# Mutating a nanobody against ribosome hibernation promoting factor

The target is ribosome hibernation promoting factor from Gammaproteobacteria.

Target sequence: MQITITDDGIKVTDALKQYILDKFKRLERITHKTTTIHITLSLENLDQVAKALVHTHGTEFYASAENESLYPAIDTLIDRIEQQINKHKQKIKEKRHDRSEKYGPEESKEL

Starting nanobody, numbered sequentially along the chain: EVQLVESGGGLVQPGGSLRLSCTTSTSLSSIFAVGWYRQAPGKQRELVASIFNDGVENYADSMKGRFTISRDNARNTVFLEMNNLTTEDTAVYYCNAKLFRRGRPPSDYWGQGTQVTVSS

In silico complex, binder last:
């Protein structure tokens, strides 16, 4: 799993970098080993904004979160990404079950 | 709303090269990521390469070393240079733009696609 962190107007300390890496490590259990994650941190109109794009095994997930404080914004971001991944995995599980009993079309890309 | 127009597809022999272009209706600096995707008949659409507004590039593992993504902000254009093409690269190639706007859901825009055919 490869994680890239960039910023625009926010100082990324070693502590902040480690916090982000530790938080996103929990995605390893629900993603492929070749997963790439691009994270951007910025200051927009007094809000701390965190954005992420996750590419994993031909699928992608992306979200943003904002807060007056950066750590809560990061917490919300990872929760949203994790929820999207889990929802996608549940959809595949249900679709596979339906295919075993009846034939259906392939799932469309979700946003 | 962002409109994307792909061009540069066509017929090429194995081992050949093509350069695809994607022109956007808005500034590239306002777009979080521009990506090239491809879809061969009977297969799912797959990522080829992405370029982020911070200049970071991401490539699918199978494309590394053969394909190069780049951009020209002045012309609102993202390029995909494809080298050493094989018949397995035959597909419709799509440009995609991802935007984040404050107070709105993330937006995802697609072009109409351009055909790349690799054949003797």
């Amino acid at each position: 799993m490869q994680i890239t962190i960039t910023d625009d107007g926010i100082k990324v300390t070693d502590a902040l970098k480690q916090y982000i890496l530790d938080k996103f490590k929990r995605l390893e259990r629900i993603t492929h080993k070749t997963t790439t994650i691009h994270i951007t941190l910025s200051l927009e109109n007094l809000d701390q904004v965190a954005k992420a794009l996750v590419h994993t095994h031909g699928t992608e997930f992306y979200a943003s979160a904002e807060n007056e404080s950066l750590y809560p914004a990061i917490d919300t971001l990872i929760d949203r990404i994790e929820q999207q991944i889990n929802k996608h995995k549940q959809k595949i599980k249900e679709k596979r079950h339906d295919r075993s009993e009846k034939y259906g079309p392939e799932e469309s890309k979700e946003l | 709303e962002v409109q994307l127009v792909e061009s540069g597809g066509g017929l090429v022999q194995p081992g050949g090269s093509l350069r695809l272009s994607c022109t956007t209706s808005t500034s590239l600096s306002s777009i979080f990521a521009v990506g090239w995707y491809r879809q061969a008949p009977g297969k799912q659409r797959e990522l080829v390469a992405s370029i982020f507004n911070d200049g970071v590039e991401n490539y699918a593992d199978s494309m590394k070393g053969r394909f190069t993504i780049s951009r020209d902000n002045a012309r609102n254009t993202v390029f995909l240079e494809m080298n050493n093409l094989t018949t397995e690269d035959t597909a419709v190639y799509y440009c995609n733009a991802k935007l984040f706007r404050r107070g709105r859901p993330p937006s995802d825009y697609w072009g109409q696609g351009t055909q790349v055919t690799v054949s003797s």

All structures here are predicted, and the binding outcomes are computed from their interfaces rather than measured.

## 1. F52E and F100T

The first candidate mutates two binder phenylalanines. F52 in CDR2 rests on target H38 and L53, while F100 in CDR3 covers target K51, Y62, A63 and S64. Predicted binding is greatly reduced, and the starting sequence remains the working design. The candidate cannot be placed reliably on the target, probably because polar side chains replace little of the packing that the rings supplied.

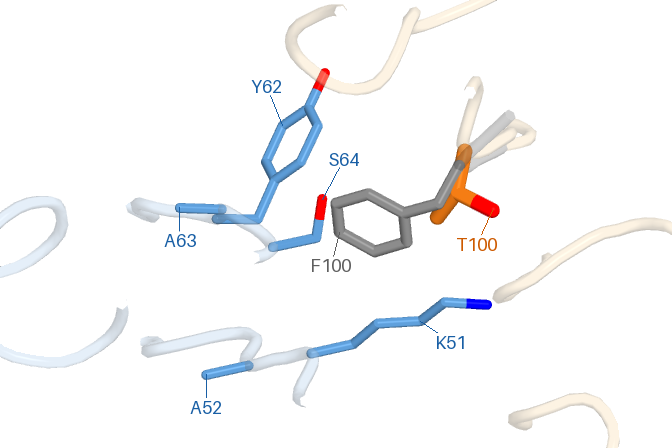
F100T overlaid on the earlier pose near target K51, Y62, A63 and S64, with the old side chain gray, the new one orange and target residues blue. In every panel, a dashed line is a polar contact in that particular model; the discussion ignores those that don't recur across predictions.

## 2. I31L and P106G

Binder I31 in CDR1 has no consistent target contact, whereas P106 in CDR3 lies against target Y62. The modelled interaction gets weaker. L31 stays out of the interface, and G106 only grazes the tyrosine. Losing the side chain at 106 is a plausible cause, although the mutations are not tested separately.

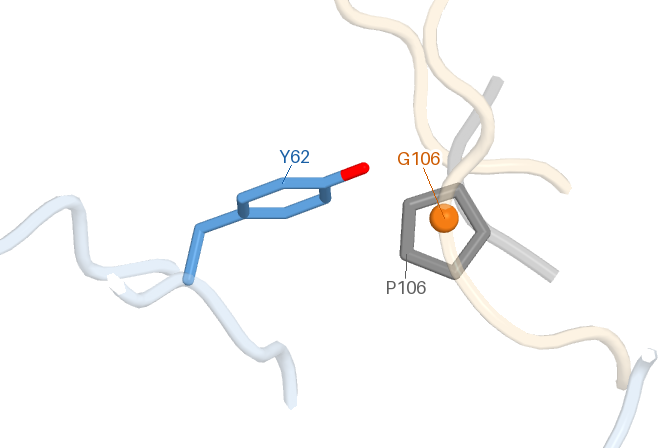
P106G beside target Y62.

## 3. N58G and R102P

In CDR2, N58 hydrogen-bonds to target T36. In CDR3, R102 hydrogen-bonds to the backbone of target E44 and forms salt bridges with target D47 and E66. This candidate underperforms the working design in silico. Neither replacement holds a contact, so the lost polar interactions may explain the result.

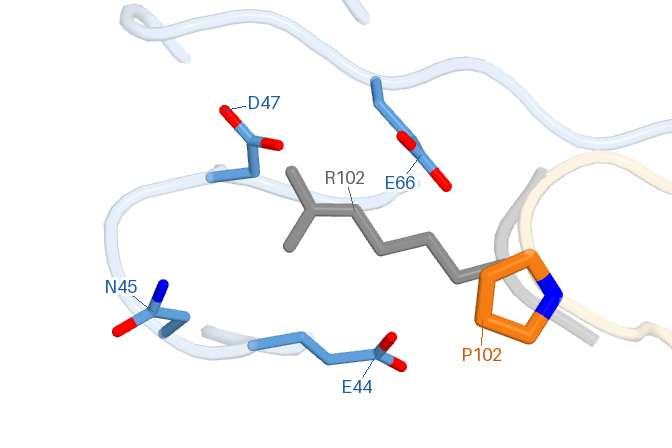
R102P with target E44, N45, D47 and E66.

## 4. D54N and K98R

D54 in CDR2 hydrogen-bonds to target T6 and H38. K98 in CDR3 lies along target L53 and Y62 and pairs its charge with target E60. The modelled interface deteriorates sharply, leaving no dependable pose. Asparagine removes a charge, while arginine keeps one but carries it on a broader group. Either change could upset a close polar fit.

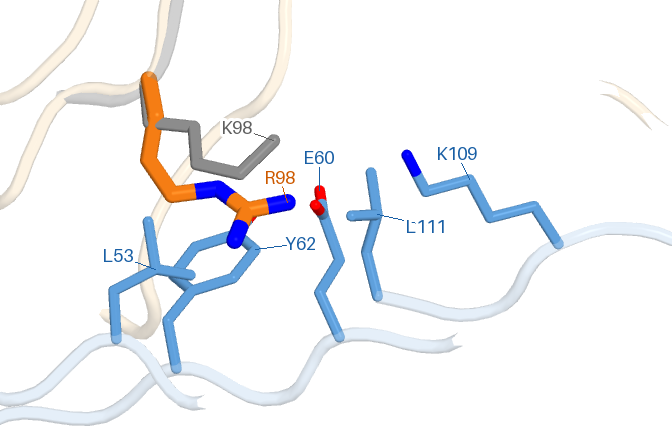
K98R overlaid on the earlier pose, near target L53, E60 and Y62.

## 5. F32L and K98R

F32 in CDR1 touches target H38, K51 and L53, and binder K98 makes the salt bridge to target E60. Together these mutations are predicted to be very harmful, and the binder's placement becomes uncertain. Two large losses now share K98R, which casts suspicion on arginine, but leucine may also cover too little of the surface under F32.

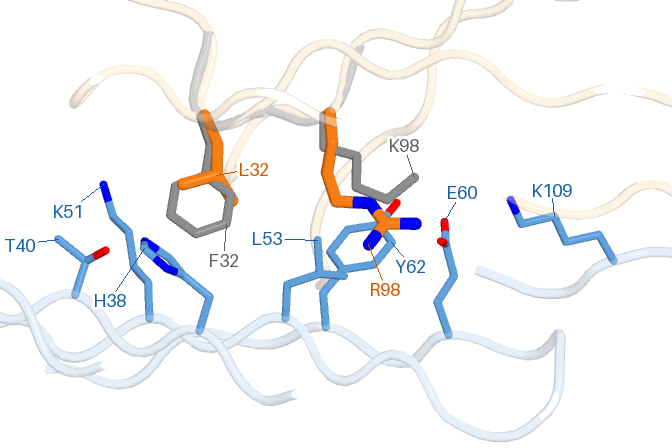
K98R and F32L overlaid on the earlier pose, near target H38, K51, L53, E60 and Y62.

## 6. F52W and S107G

Binder F52 sits on target H38 and L53, while S107 in CDR3 just brushes target Y62. Predicted binding is reduced. The pose is too uncertain to assign new contacts. Tryptophan may be too bulky for this patch, or glycine may loosen the loop.

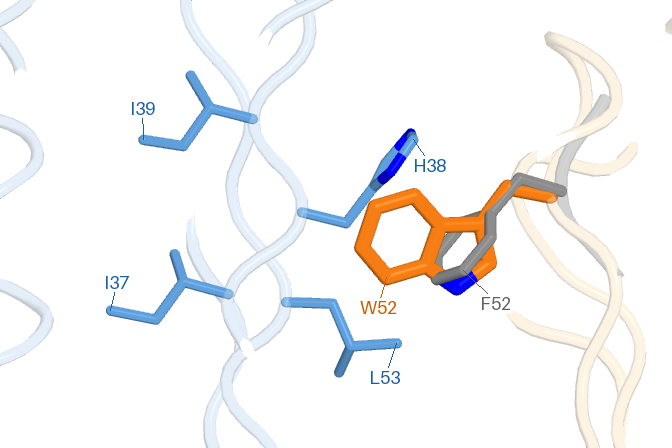
F52W overlaid on the earlier pose, near target H38 and L53.

## 7. P106A and S107I

Both CDR3 residues lie near target Y62, with P106 packed against it and S107 at its edge. The modelled interface improves, and this candidate becomes the working design. A106 retains the packing, while I107 makes only marginal contact, so the contacts do not explain the gain. The contrast with P106G suggests that a methyl group is enough to keep position 106 on the tyrosine.

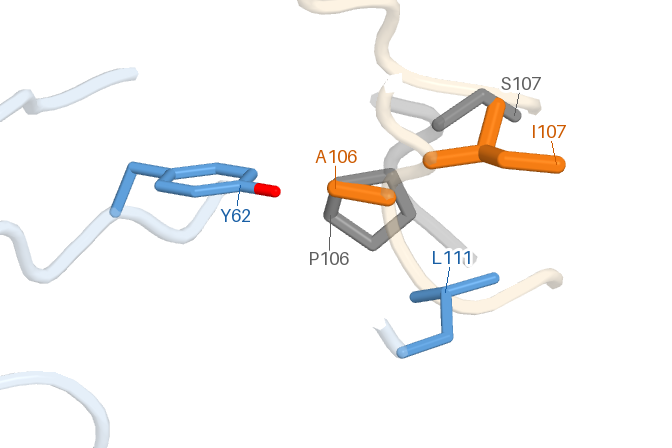
P106A and S107I with target Y62 and L111.

## 8. N53S and D108S

N53 in CDR2 makes no lasting target contact, and D108 in CDR3 hydrogen-bonds to target Y62. Predicted binding is improved, so both mutations are carried forward. Binder S53 remains off the interface, and binder S108 keeps the hydrogen bond. In the starting model D108 lies close to target E60, so removing its negative charge may relieve repulsion.

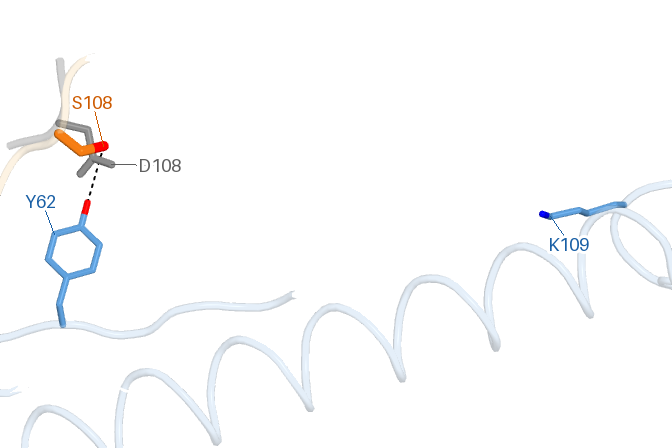
D108S with target Y62 and K109.

## 9. R104G and P105G

Neither of these CDR3 residues engages the target consistently. The candidate outperforms the working design in silico and replaces it. G104 skims target S64, and G105 has no stable contact.

Elsewhere, target Y62 gains packing from binder F32 and a hydrogen bond from the backbone of binder I107. Meanwhile F32 leaves target H38, N58 loses its bond to target T36, and R102 loses its salt bridge to target D47. Glycine allows unusual backbone angles, which may let CDR3 settle against the target strand.

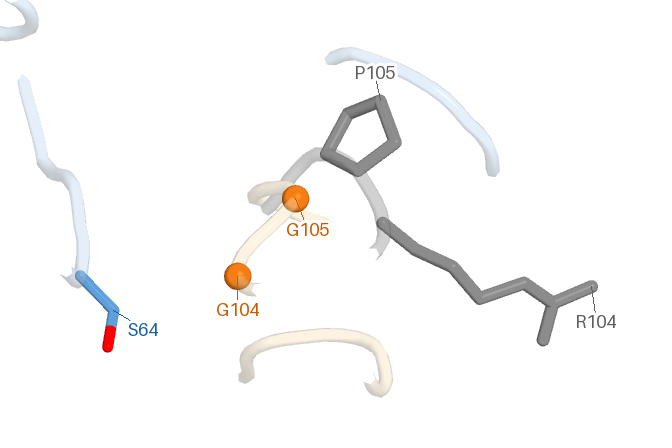
R104G and P105G near target S64, with the old binder overlaid on the new pose.

## 10. A33V and I107L

A33 in CDR1 has no regular partner on the target, while binder I107 bonds to target Y62 through its backbone. The modelled interaction gets stronger, and both mutations join the working design. V33 lightly touches target L53, L107 preserves the backbone bond, and binder F32 no longer packs against Y62. A better hydrophobic fit is possible, but these small changes give no clear explanation.

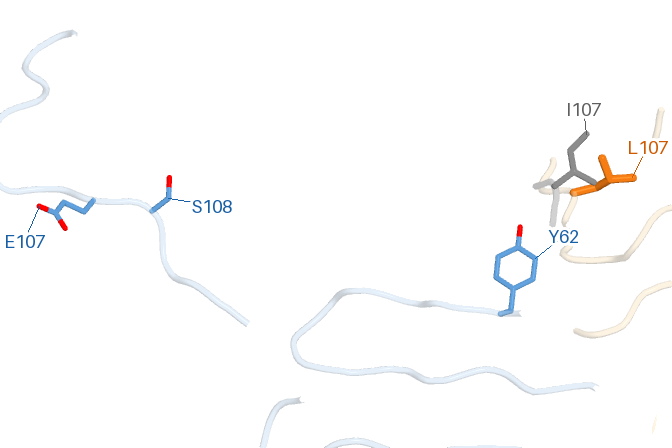
I107L with target Y62, E107 and S108.

## 11. F32K and F52Y

Binder F32 now rests on target K51, A52 and L53, and binder F52 on target H38 and L53. Predicted binding falls steeply, and no trustworthy pose emerges. Lysine at 32 would bring a positive charge near K51, while tyrosine's hydroxyl at 52 might lack room or a bonding partner.

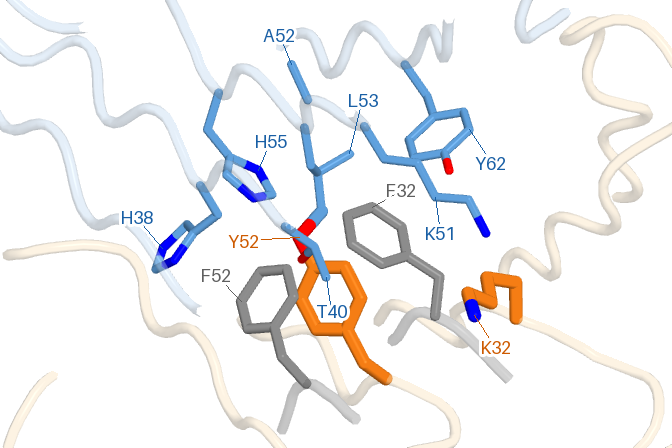
F32K and F52Y near target H38, K51, A52 and L53.

## 12. F52T and A106Y

Binder F52 covers target H38 and L53, and A106 meets target Y62. The modelled interface deteriorates markedly. Y106 still packs against Y62, but T52 hardly reaches L53. The binder shifts, and framework residues Y37 and L47 lose their respective contacts with target E60 and H55. Threonine may be too small to hold the original orientation, though added bulk at 106 could also displace it.

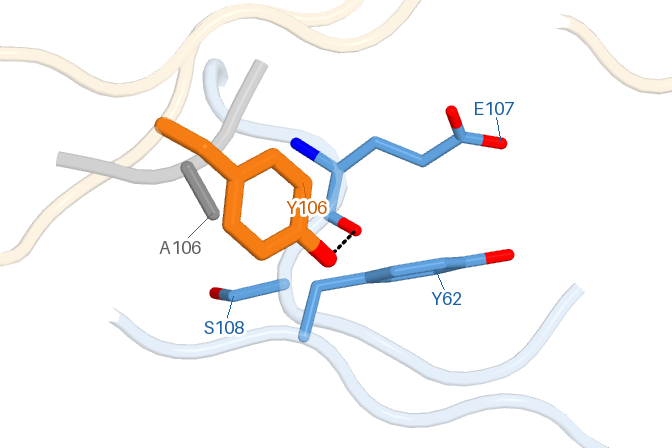
A106Y with target Y62, E107 and S108.

## 13. V33Y and F100T

Binder V33 grazes target L53, while F100 spans target K51, Y62, A63 and S64. This pair is predicted to be strongly harmful. In an altered pose, Y33 packs against L53 and hydrogen-bonds to target E60, but T100 retains only A63 and S64. CDR3 also gains polar contacts with target D47, E66 and R80. These additions apparently cannot offset the lost ring or the changed orientation.

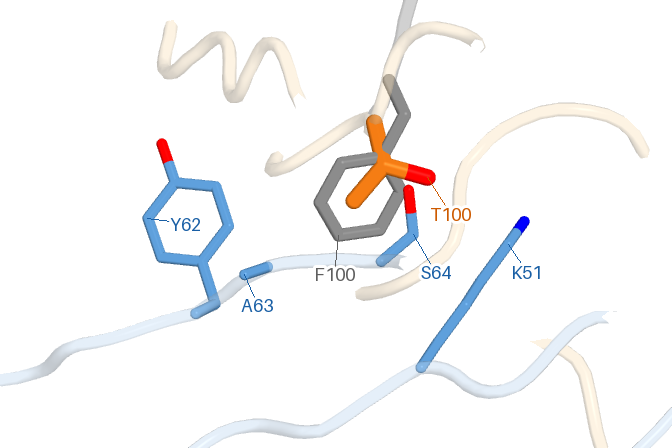
F100T with target K51, Y62, A63 and S64.

## 14. F52I and L107H

Binder F52 contacts target H38 and L53, and the backbone of L107 bonds to target Y62. The modelled interaction becomes much weaker. Both replacements keep those contacts, yet the binder moves: its Y37 stops packing against target E60 and its K98 leaves L53, while its L47 and S50 pick up E60. A branched side chain may touch the same residues as a flat ring without supporting the same geometry, although H107 could contribute.

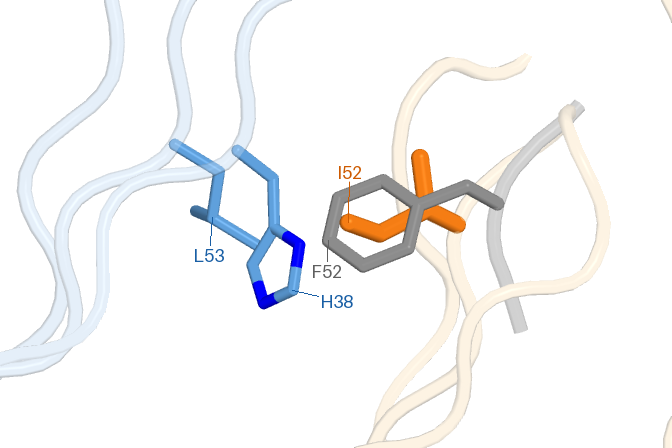
F52I with target H38 and L53.

## 15. F32Y and F52N

These binder rings share target L53, with F32 also touching target K51 and A52, and F52 target H38. The candidate underperforms by a wide margin in silico. Y32 keeps its partners, adds target Y62 and hydrogen-bonds to the L53 backbone. However, N52 retains only a glancing contact with L53, and binder Y37 and D54 lose their hydrogen bonds to target E60 and T6, respectively. Lost packing at 52 seems the likelier cause.

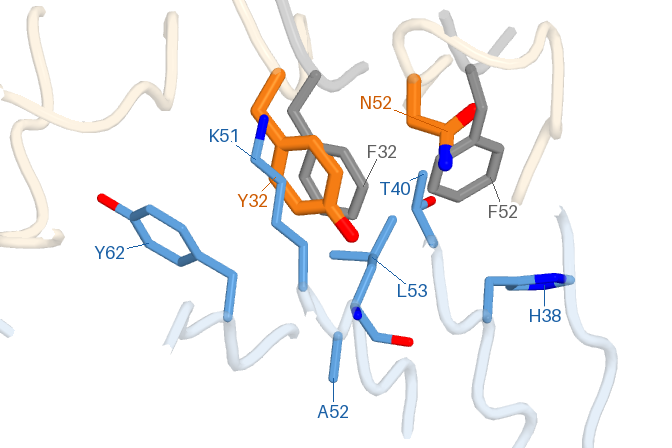
F32Y and F52N near target H38, K51, A52, L53 and Y62.

## 16. F100I and S108K

Binder F100 lies across target K51, Y62, A63 and S64, while binder S108 now only brushes Y62. Predicted binding is severely reduced, with no reliable placement on the target. Isoleucine may not span the patch as phenylalanine does, and lysine's length and charge may suit position 108 poorly.

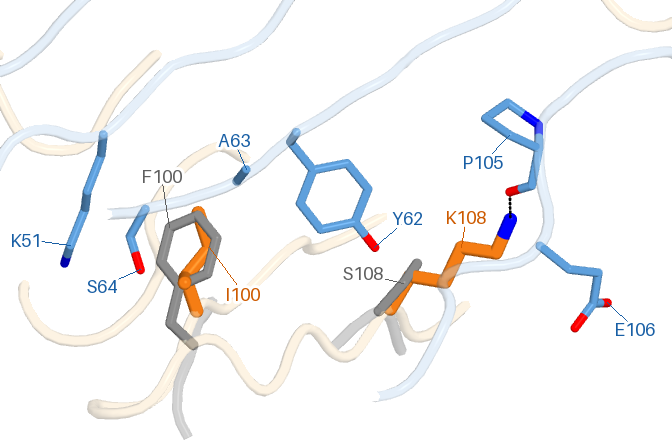
F100I and S108K near target K51, Y62, A63 and S64.

## 17. F52H and G104E

Binder F52 presses against target H38 and L53, and G104 skims target S64. The modelled interface deteriorates greatly. H52 keeps both partners, but E104 has no stable contact. The binder repositions, gaining some packing elsewhere while its Y37 and L47 leave target E60 and H55, respectively. Histidine's smaller, more polar ring may be a poor substitute, and glutamate may restrict a loop that benefits from glycine.

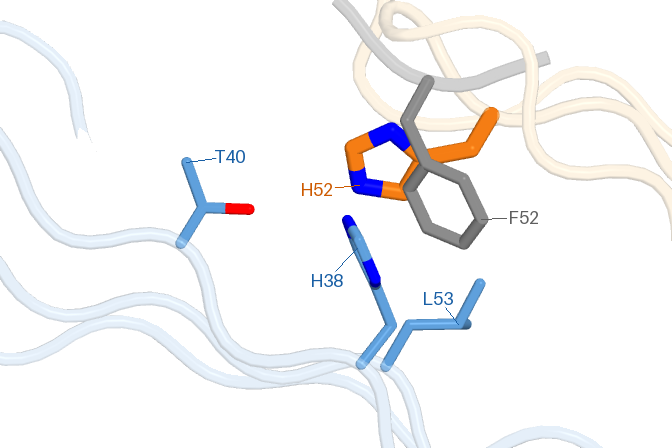
F52H with target H38, T40 and L53.

## 18. L99I and F100M

In CDR3, L99 lightly touches target Y62, and F100 covers target K51, Y62, A63 and S64. The modelled interaction gets far weaker. I99 has no consistent contact, while M100 reaches the same partners as before. The loop gains polar contacts with target D47, S64 and E66 but loses the backbone bond from binder L107 to Y62. This suggests that branching at 99 or a flexible chain at 100 rearranges CDR3 unfavorably.

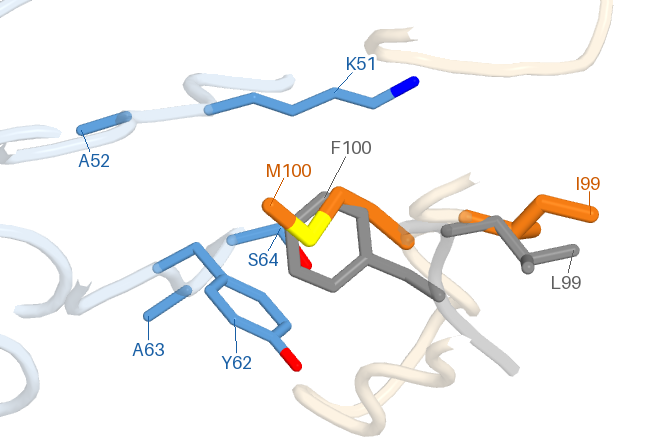
F100M and L99I near target K51, Y62, A63 and S64.

## What the target wants from a binder

The best design overall is candidate 10, which differs from the start by A33V, N53S, R104G, P105G, P106A, S107L and D108S. Its predicted binding is greatly improved, and its interface is modelled with confidence.

Final sequence: EVQLVESGGGLVQPGGSLRLSCTTSTSLSSIFVVGWYRQAPGKQRELVASIFSDGVENYADSMKGRFTISRDNARNTVFLEMNNLTTEDTAVYYCNAKLFRRGGGALSYWGQGTQVTVSS

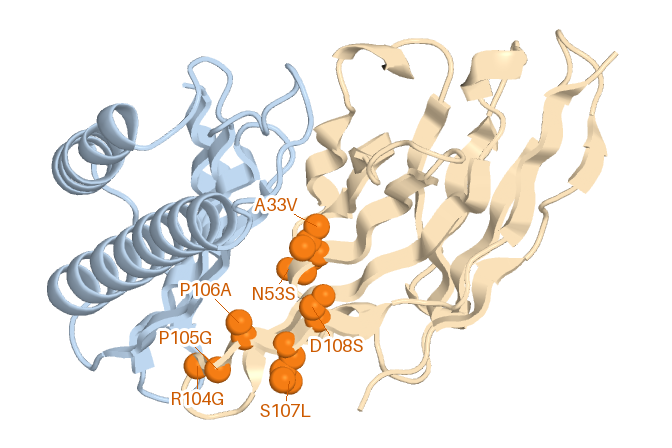
The final complex, with the target pale blue, the binder pale orange and side chains that differ from the start shown as orange spheres.

The predictions favor phenylalanines spread over the target's strands: binder F32 on K51, A52 and L53, binder F52 on H38 and L53, and binder F100 on K51 and Y62 through S64. Around them, binder K98 and Y37 give target E60 a salt bridge and a hydrogen bond, and binder D54 bonds to target T6 and H38. Binder L47 and V56 add packing against target H55 and H38, respectively.

Further along CDR3, the favored combination is glycine at 104 and 105, a small alanine at 106 against target Y62, leucine at 107 with its backbone bonded to that tyrosine, and neutral serine at 108.

The predictions argue against replacing the phenylalanines, even with similar residues, and against K98R. Because mutations always come in pairs, these individual preferences remain inferences. The broader pattern is that modelled gains come from adjusting the edges of the interface while preserving its aromatic core, and that extra contacts alone do not ensure better predicted binding.